# Side-chain replacements in a minibinder against a bacterial copper amine oxidase

A methionine on a surface loop gave this site on a bacterial copper amine oxidase its character, offering both a flexible, nonpolar side chain and a backbone open to hydrogen bonding. An 83-residue helical minibinder was varied against the site in steps, each applied to the best design so far, the incumbent. All structures and outcomes described here were predicted computationally, and none was measured.

Target sequence: MTVHRHPSCGCCGGWVQHMRQAGFPVNVVNVDDVMTPKRRLGVPDTQASCHTTEVAGYVVEGHVPAGDIQRLLRERPAARGLVLPGMPLGSPGMEVADGRRQAYTVQLLGHDGRLSTFQHHPASAGKRSPAR

Starting binder sequence: QDYTFEEVMRMPPNSPFRQFGAFIMSFSPRYLRRIVRRARRLGPEAYPALGGLFQQLEQIREEYGEREYREALRLLERRAFNQ

## The binder's second and fifth helices

Step 1 introduced Ala22→Gly + Gln59→Met. In the binder's second helix, Ala22 had grazed target Cys9, while Gln59, in the fifth, had rested against target Leu89 and Gln102. The variant was predicted to bind far more tightly than the start and became the incumbent. Met59 kept the same partners, and Gly22 also brushed target Ser8. The pose shifted, bringing binder Phe23 against target Cys50, and binder Ser26 against target His6 and into a backbone hydrogen bond with target Val34. Glycine may have allowed a closer approach, and methionine may have suited the nonpolar leucine, but their contributions were not separated.

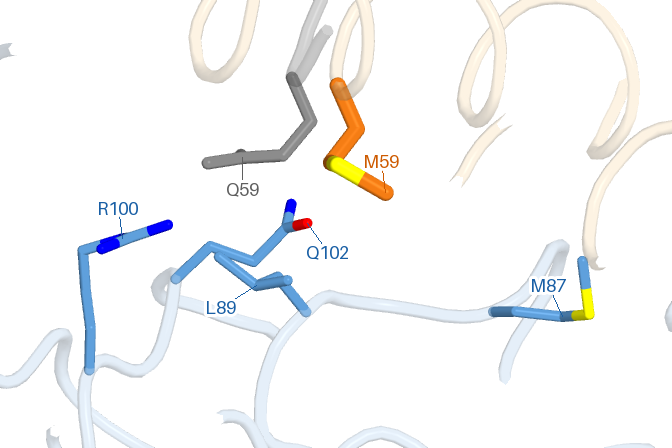
Gln59→Met, with the old side chain in gray, the new one in orange, and target Met87, Leu89, Arg100 and Gln102 in blue. In every panel, a dashed line is a polar contact in that particular model; some don't hold up in repeat predictions, and the text doesn't count them.

Step 2 combined Gly22→Tyr + Ser26→Val + Gln56→Ile. Gly22 and Ser26 had made the contacts just described, and Gln56 had lain against the target's loop methionine, Met87, hydrogen bonding to its backbone. With these replacements, engagement was expected to be severely impaired. The binder could not be placed reliably. Crowding by tyrosine and isoleucine's lack of a polar side chain were both plausible causes.

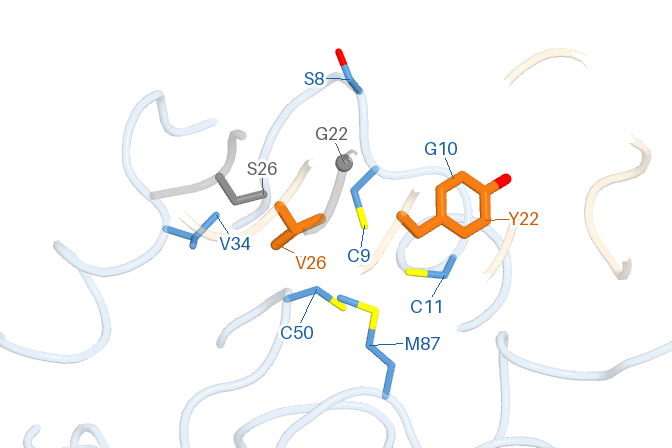
Ser26→Val + Gly22→Tyr beside target Ser8, Cys9 and Val34.

## The aromatic residues and their neighbours

Step 3 tested Phe27→Leu + Tyr31→Gln + Ala49→Leu. From a binder loop, Phe27 had contacted target Val34, Met35 and Ala48. Tyr31, in the third helix, had met target Met35 and Asp45, and Ala49, in the fourth, had skimmed target Thr46. In predicted binding, the variant was much poorer. No dependable pose emerged, perhaps because two broad rings had been withdrawn from a largely nonpolar patch.

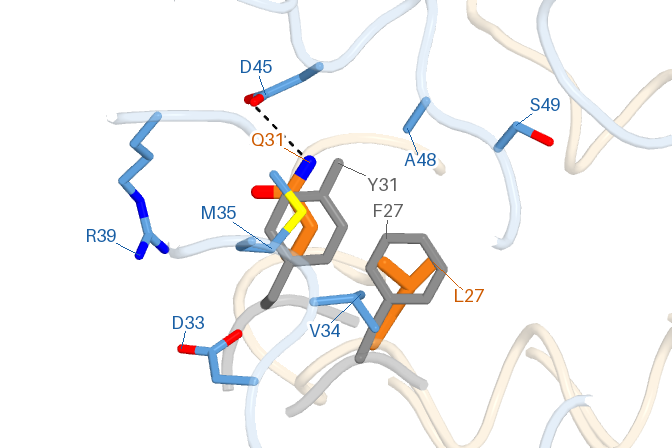
Phe27→Leu + Tyr31→Gln near target Val34, Met35, Asp45 and Ala48.

Step 4 made Phe23→His + Gln55→Phe. Phe23 had spanned target Ser49, Cys50, Gly86 and Met87, and Gln55 had leaned on target Pro85. The modelled complex was far looser than the incumbent's. In a shifted pose, His23 met target Cys9, Cys11 and Met87, Phe55 reached target Leu89, and binder Gln56 lost its hydrogen bond. The smaller, more polar histidine may have filled the phenylalanine's place poorly, although either replacement could have moved the binder.

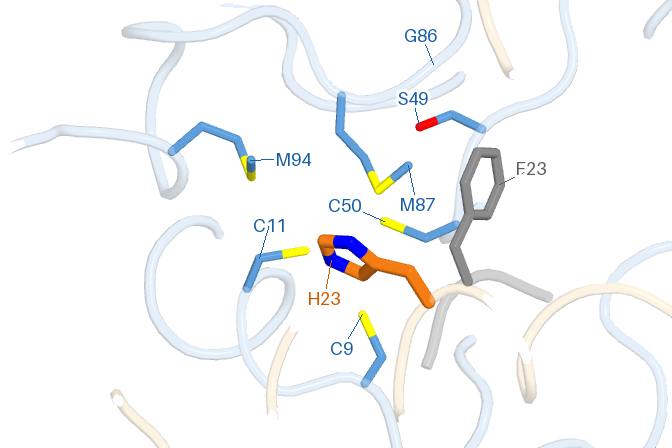
Phe23→His among target Cys9, Cys11, Cys50 and Met87.

Step 5 comprised Gln19→Gly + Gly22→Ser + Phe27→Ile. Gln19 had touched target Met94, Gly22 had bordered target Ser8 and Cys9, and Phe27 had covered the patch around target Met35. These changes were predicted to weaken engagement greatly. The binder's placement was uncertain, so a destabilised second helix, crowding at position 22 and loss of the ring all remained possible reasons.

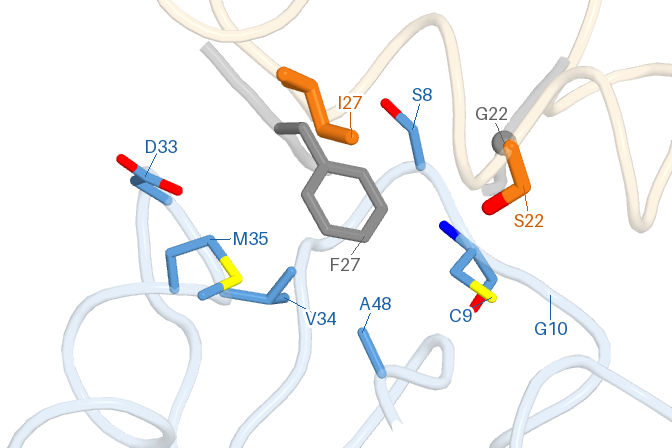
Phe27→Ile + Gly22→Ser, superimposed on the earlier design's pose, with target Ser8, Cys9, Val34 and Met35.

Step 6 applied Met25→Lys + Phe27→Leu + Tyr31→Gln. Met25 had lain against target Ser8, and both rings against target Met35. Computed binding was strongly impaired. Again no trustworthy pose was found. The two replacements shared with step 3 cast suspicion on the loss of the rings, though neither was tested alone.

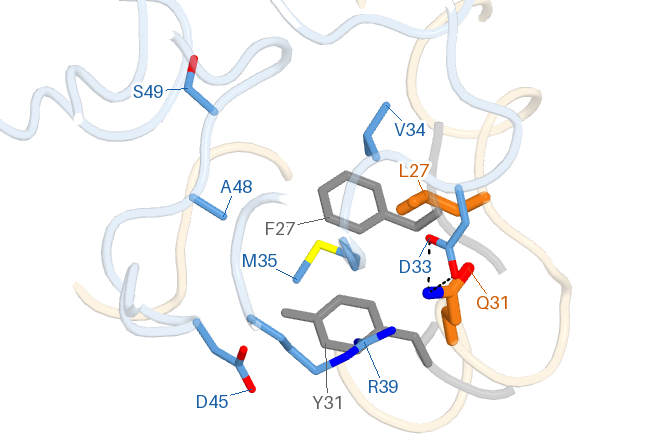
Phe27→Leu + Tyr31→Gln facing target Val34, Met35, Arg39 and Asp45.

## Around binder position 26

Step 7 was the single replacement Ser26→Gln, where serine had sat against target His6 and Val34. The variant was predicted to bind far more loosely than the incumbent. Glutamine kept both contacts and the backbone hydrogen bond, and also reached target Cys50, so the contacts did not explain the decline. The longer side chain may have been cramped where the two backbones met.

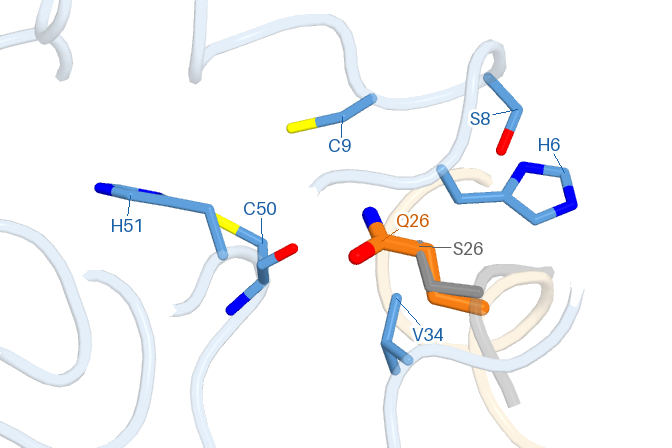
Ser26→Gln beside target His6, Val34 and Cys50.

Step 8 examined Ser26→Gln + Ser28→His + Met59→Trp. Ser26 had adjoined target His6 and Val34, Ser28 had brushed target Asp33, and Met59 had met target Leu89 and Gln102. With this set, engagement was expected to fall sharply. Gln26 gained neighbours but lacked the backbone hydrogen bond, His28 found no lasting partner, and Trp59 kept methionine's contacts. Binder Gln19, Gln55 and Glu63 lost packing contacts. Given step 7, the glutamine alone could have accounted for a large decline.

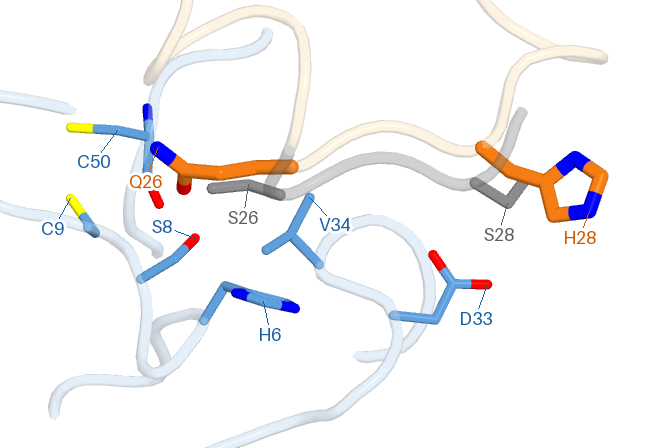
Ser26→Gln + Ser28→His near target His6, Cys9, Asp33 and Val34.

Step 9 joined Ser26→Arg + Ala49→Leu + Glu63→Ile. Ser26 had lain by target Val34 and Ala49 at the fringe of target Thr46, while Glu63 had touched target Leu89 and formed a salt bridge with target Arg100. As to binding, the prediction was much worse. No reliable arrangement was obtained. Bulk at position 26 was again suspect, as was removal of the charge pair.

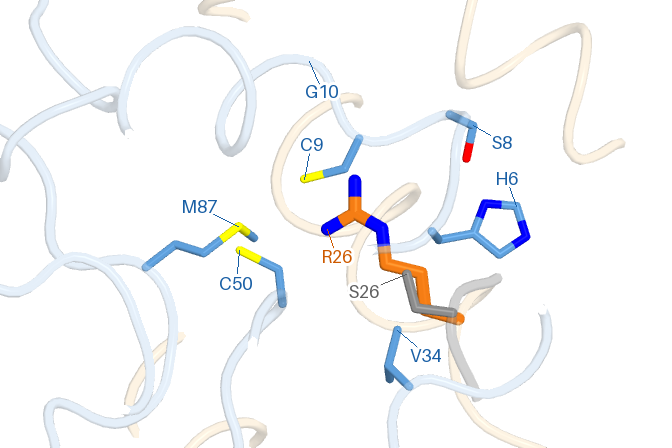
Ser26→Arg with target His6, Cys9, Val34 and Cys50.

## The edge at target Asp45 and Thr46

Step 10 introduced Ile35→Arg in the binder's third helix, where isoleucine had made no persistent target contact. Predicted binding was tighter, and the variant became the incumbent. Arg35 only grazed target Asp45 and Thr46. Binder Tyr31 gained a hydrogen bond to that aspartate and binder Gly52 a backbone bond to the threonine, while binder Arg34 lost its salt bridge to the aspartate. Added positive charge near an acidic residue may have helped.

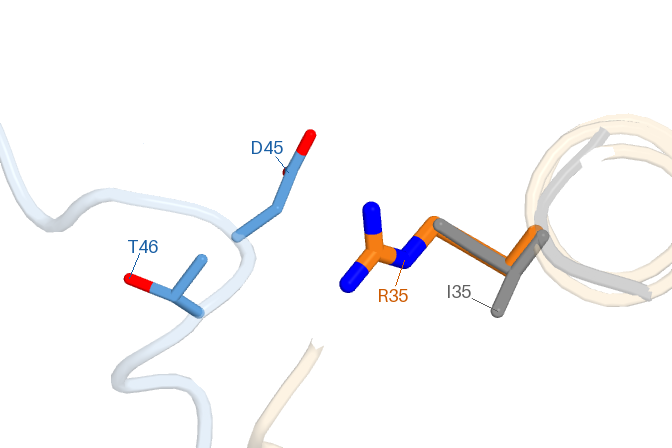
Ile35→Arg opposite target Asp45 and Thr46.

Step 11 paired Arg35→Leu + Ala49→Ile. Both old residues had lightly touched target Thr46, and the arginine also target Asp45. With this pair, engagement was predicted to be impaired. Leu35 had no stable contact, Ile49 still merely skimmed the threonine, and binder Gly52 lost its backbone bond. The result was consistent with a preference for positive charge over hydrocarbon at binder position 35.

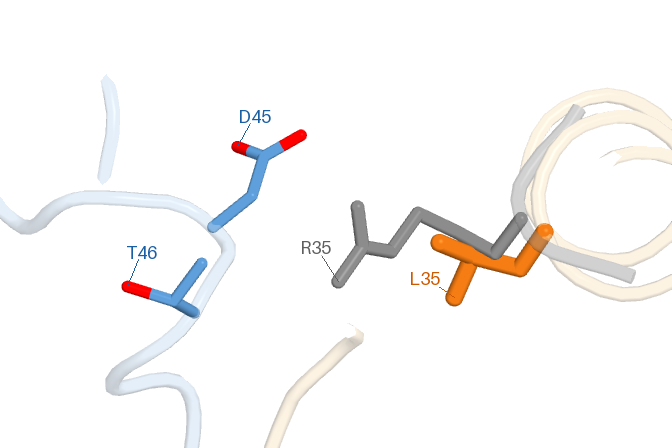
Arg35→Leu opposite target Asp45 and Thr46.

## The target's Met87 loop and its flanks

Step 12 made Leu53→Ile + Gln56→Asn + Glu71→Ile. Of the old residues, only Gln56 had consistently touched the target, at Met87. Modelled binding was improved, and all three replacements were carried forward. Asn56 kept the hydrogen bond to the methionine's backbone and added target Gly86, whereas neither isoleucine made steady contact. Binder Met9 reached target Ser8, and binder Gly52 lost its backbone bond. These small changes did not identify the source of the gain.

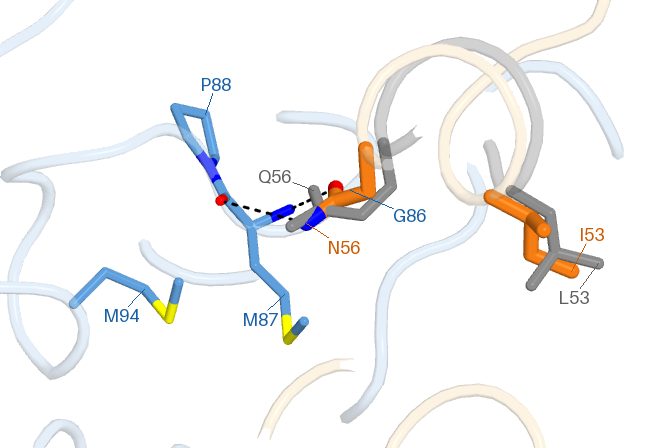
Gln56→Asn + Leu53→Ile near target Gly86, Met87 and Pro88.

Step 13 tested Gln55→Ile, where glutamine had rested on target Pro85. The variant was predicted to bind about as tightly as the incumbent, which was retained. Ile55 lay against target Gly86 instead, and the backbone bond of binder Gly52 returned, suggesting an even exchange.

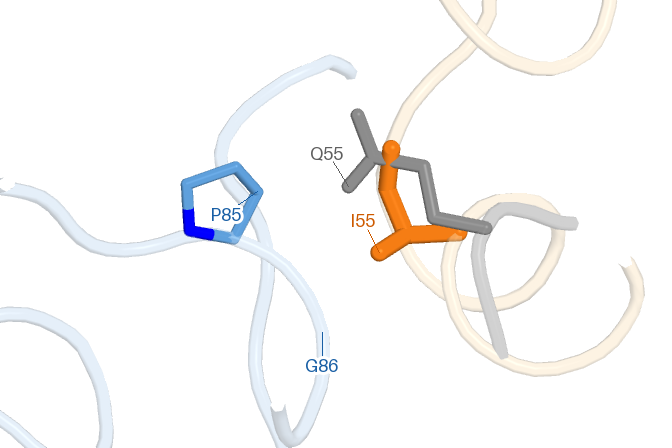
Gln55→Ile beside target Pro85 and Gly86.

Step 14 applied Asn56→Gln, where asparagine had contacted target Gly86 and Met87. With this reversion, engagement was expected to be roughly preserved, and the incumbent stood. Glutamine gave up the glycine contact but kept the hydrogen bond, and binder Gly52 regained its own. Either amide apparently served, so the gain in step 12 may have owed more to one or both isoleucines.

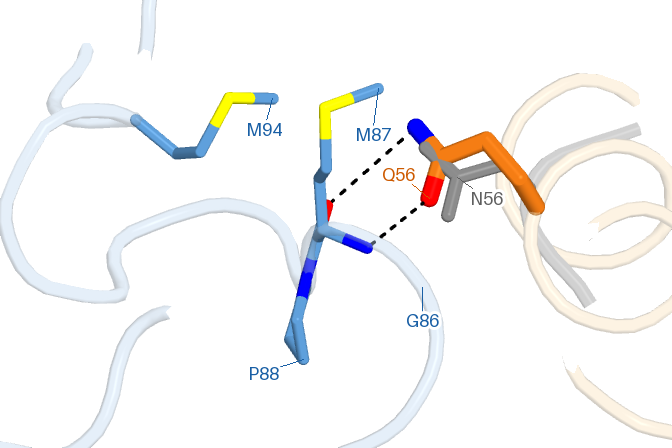
Asn56→Gln beside target Gly86, Met87 and Pro88.

Step 15 placed Gly51→Thr + Gly52→Ser in a binder loop. Both glycines had brushed target Thr46, and Gly52 also target Ala48, Pro85 and Gly86. In computed binding, the variant was far weaker. Thr51 held no steady contact, while Ser52 hydrogen bonded to the backbone of target Ala48 and took over the contact with target Pro85 from binder Gln55. The loop may have needed glycine's small size or backbone freedom.

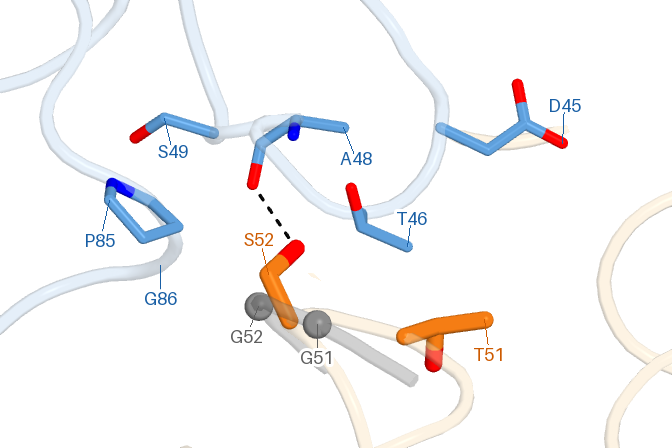
Gly52→Ser + Gly51→Thr among target Thr46, Ala48, Pro85 and Gly86.

Step 16 combined Met9→Gln + Arg35→Pro + Glu63→Ala. Met9 had met target Ser8, Arg35 had skirted target Asp45 and Thr46, and Glu63 had engaged target Leu89 and Arg100. The predicted complex was much looser than the incumbent's. Gln9 and Ala63 kept only faint contacts, Pro35 had no lasting one, and binder Tyr31 lost its hydrogen bond. The missing salt bridge and a proline within a helix were both likely costs.

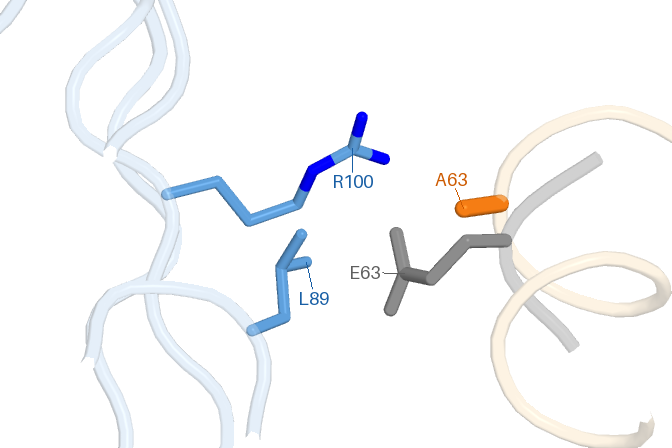
Glu63→Ala facing target Leu89 and Arg100.

## The interface as a whole

The best design was that of step 12, which ranked far above the start in predicted binding. It carried Ala22→Gly + Ile35→Arg + Leu53→Ile + Gln56→Asn + Gln59→Met + Glu71→Ile.

Final binder sequence: QDYTFEEVMRMPPNSPFRQFGGFIMSFSPRYLRRRVRRARRLGPEAYPALGGIFQNLEMIREEYGEREYRIALRLLERRAFNQ

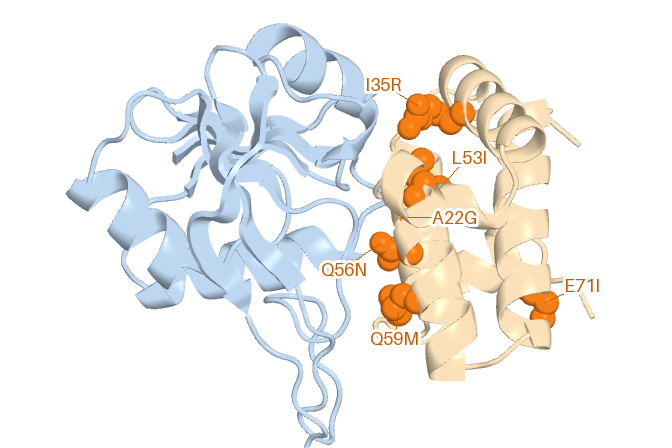
The final complex, with the target in pale blue, the binder in pale orange, and side chains differing from the start as orange spheres.

The predictions favoured an interface carried by three binder rings: Phe23 against target Cys50 and Met87, and Phe27 and Tyr31 around target Met35. They also favoured small binder residues where the chains ran close, namely Gly22, Ser26, Gly51 and Gly52. Around these, the preferred binder offered either amide at position 56 to the backbone of target Met87, methionine at 59 to target Leu89, glutamate at 63 to target Arg100, and arginine at 35 near target Asp45. Binder position 55 tolerated glutamine or isoleucine.

The predictions disfavoured enlarging the small residues, replacing the rings, removing the charges at binder positions 35 and 63, and placing proline in the third helix. Among these cautions, only that against a larger residue at position 26 rested on an isolated replacement, and the others were inferred from combinations.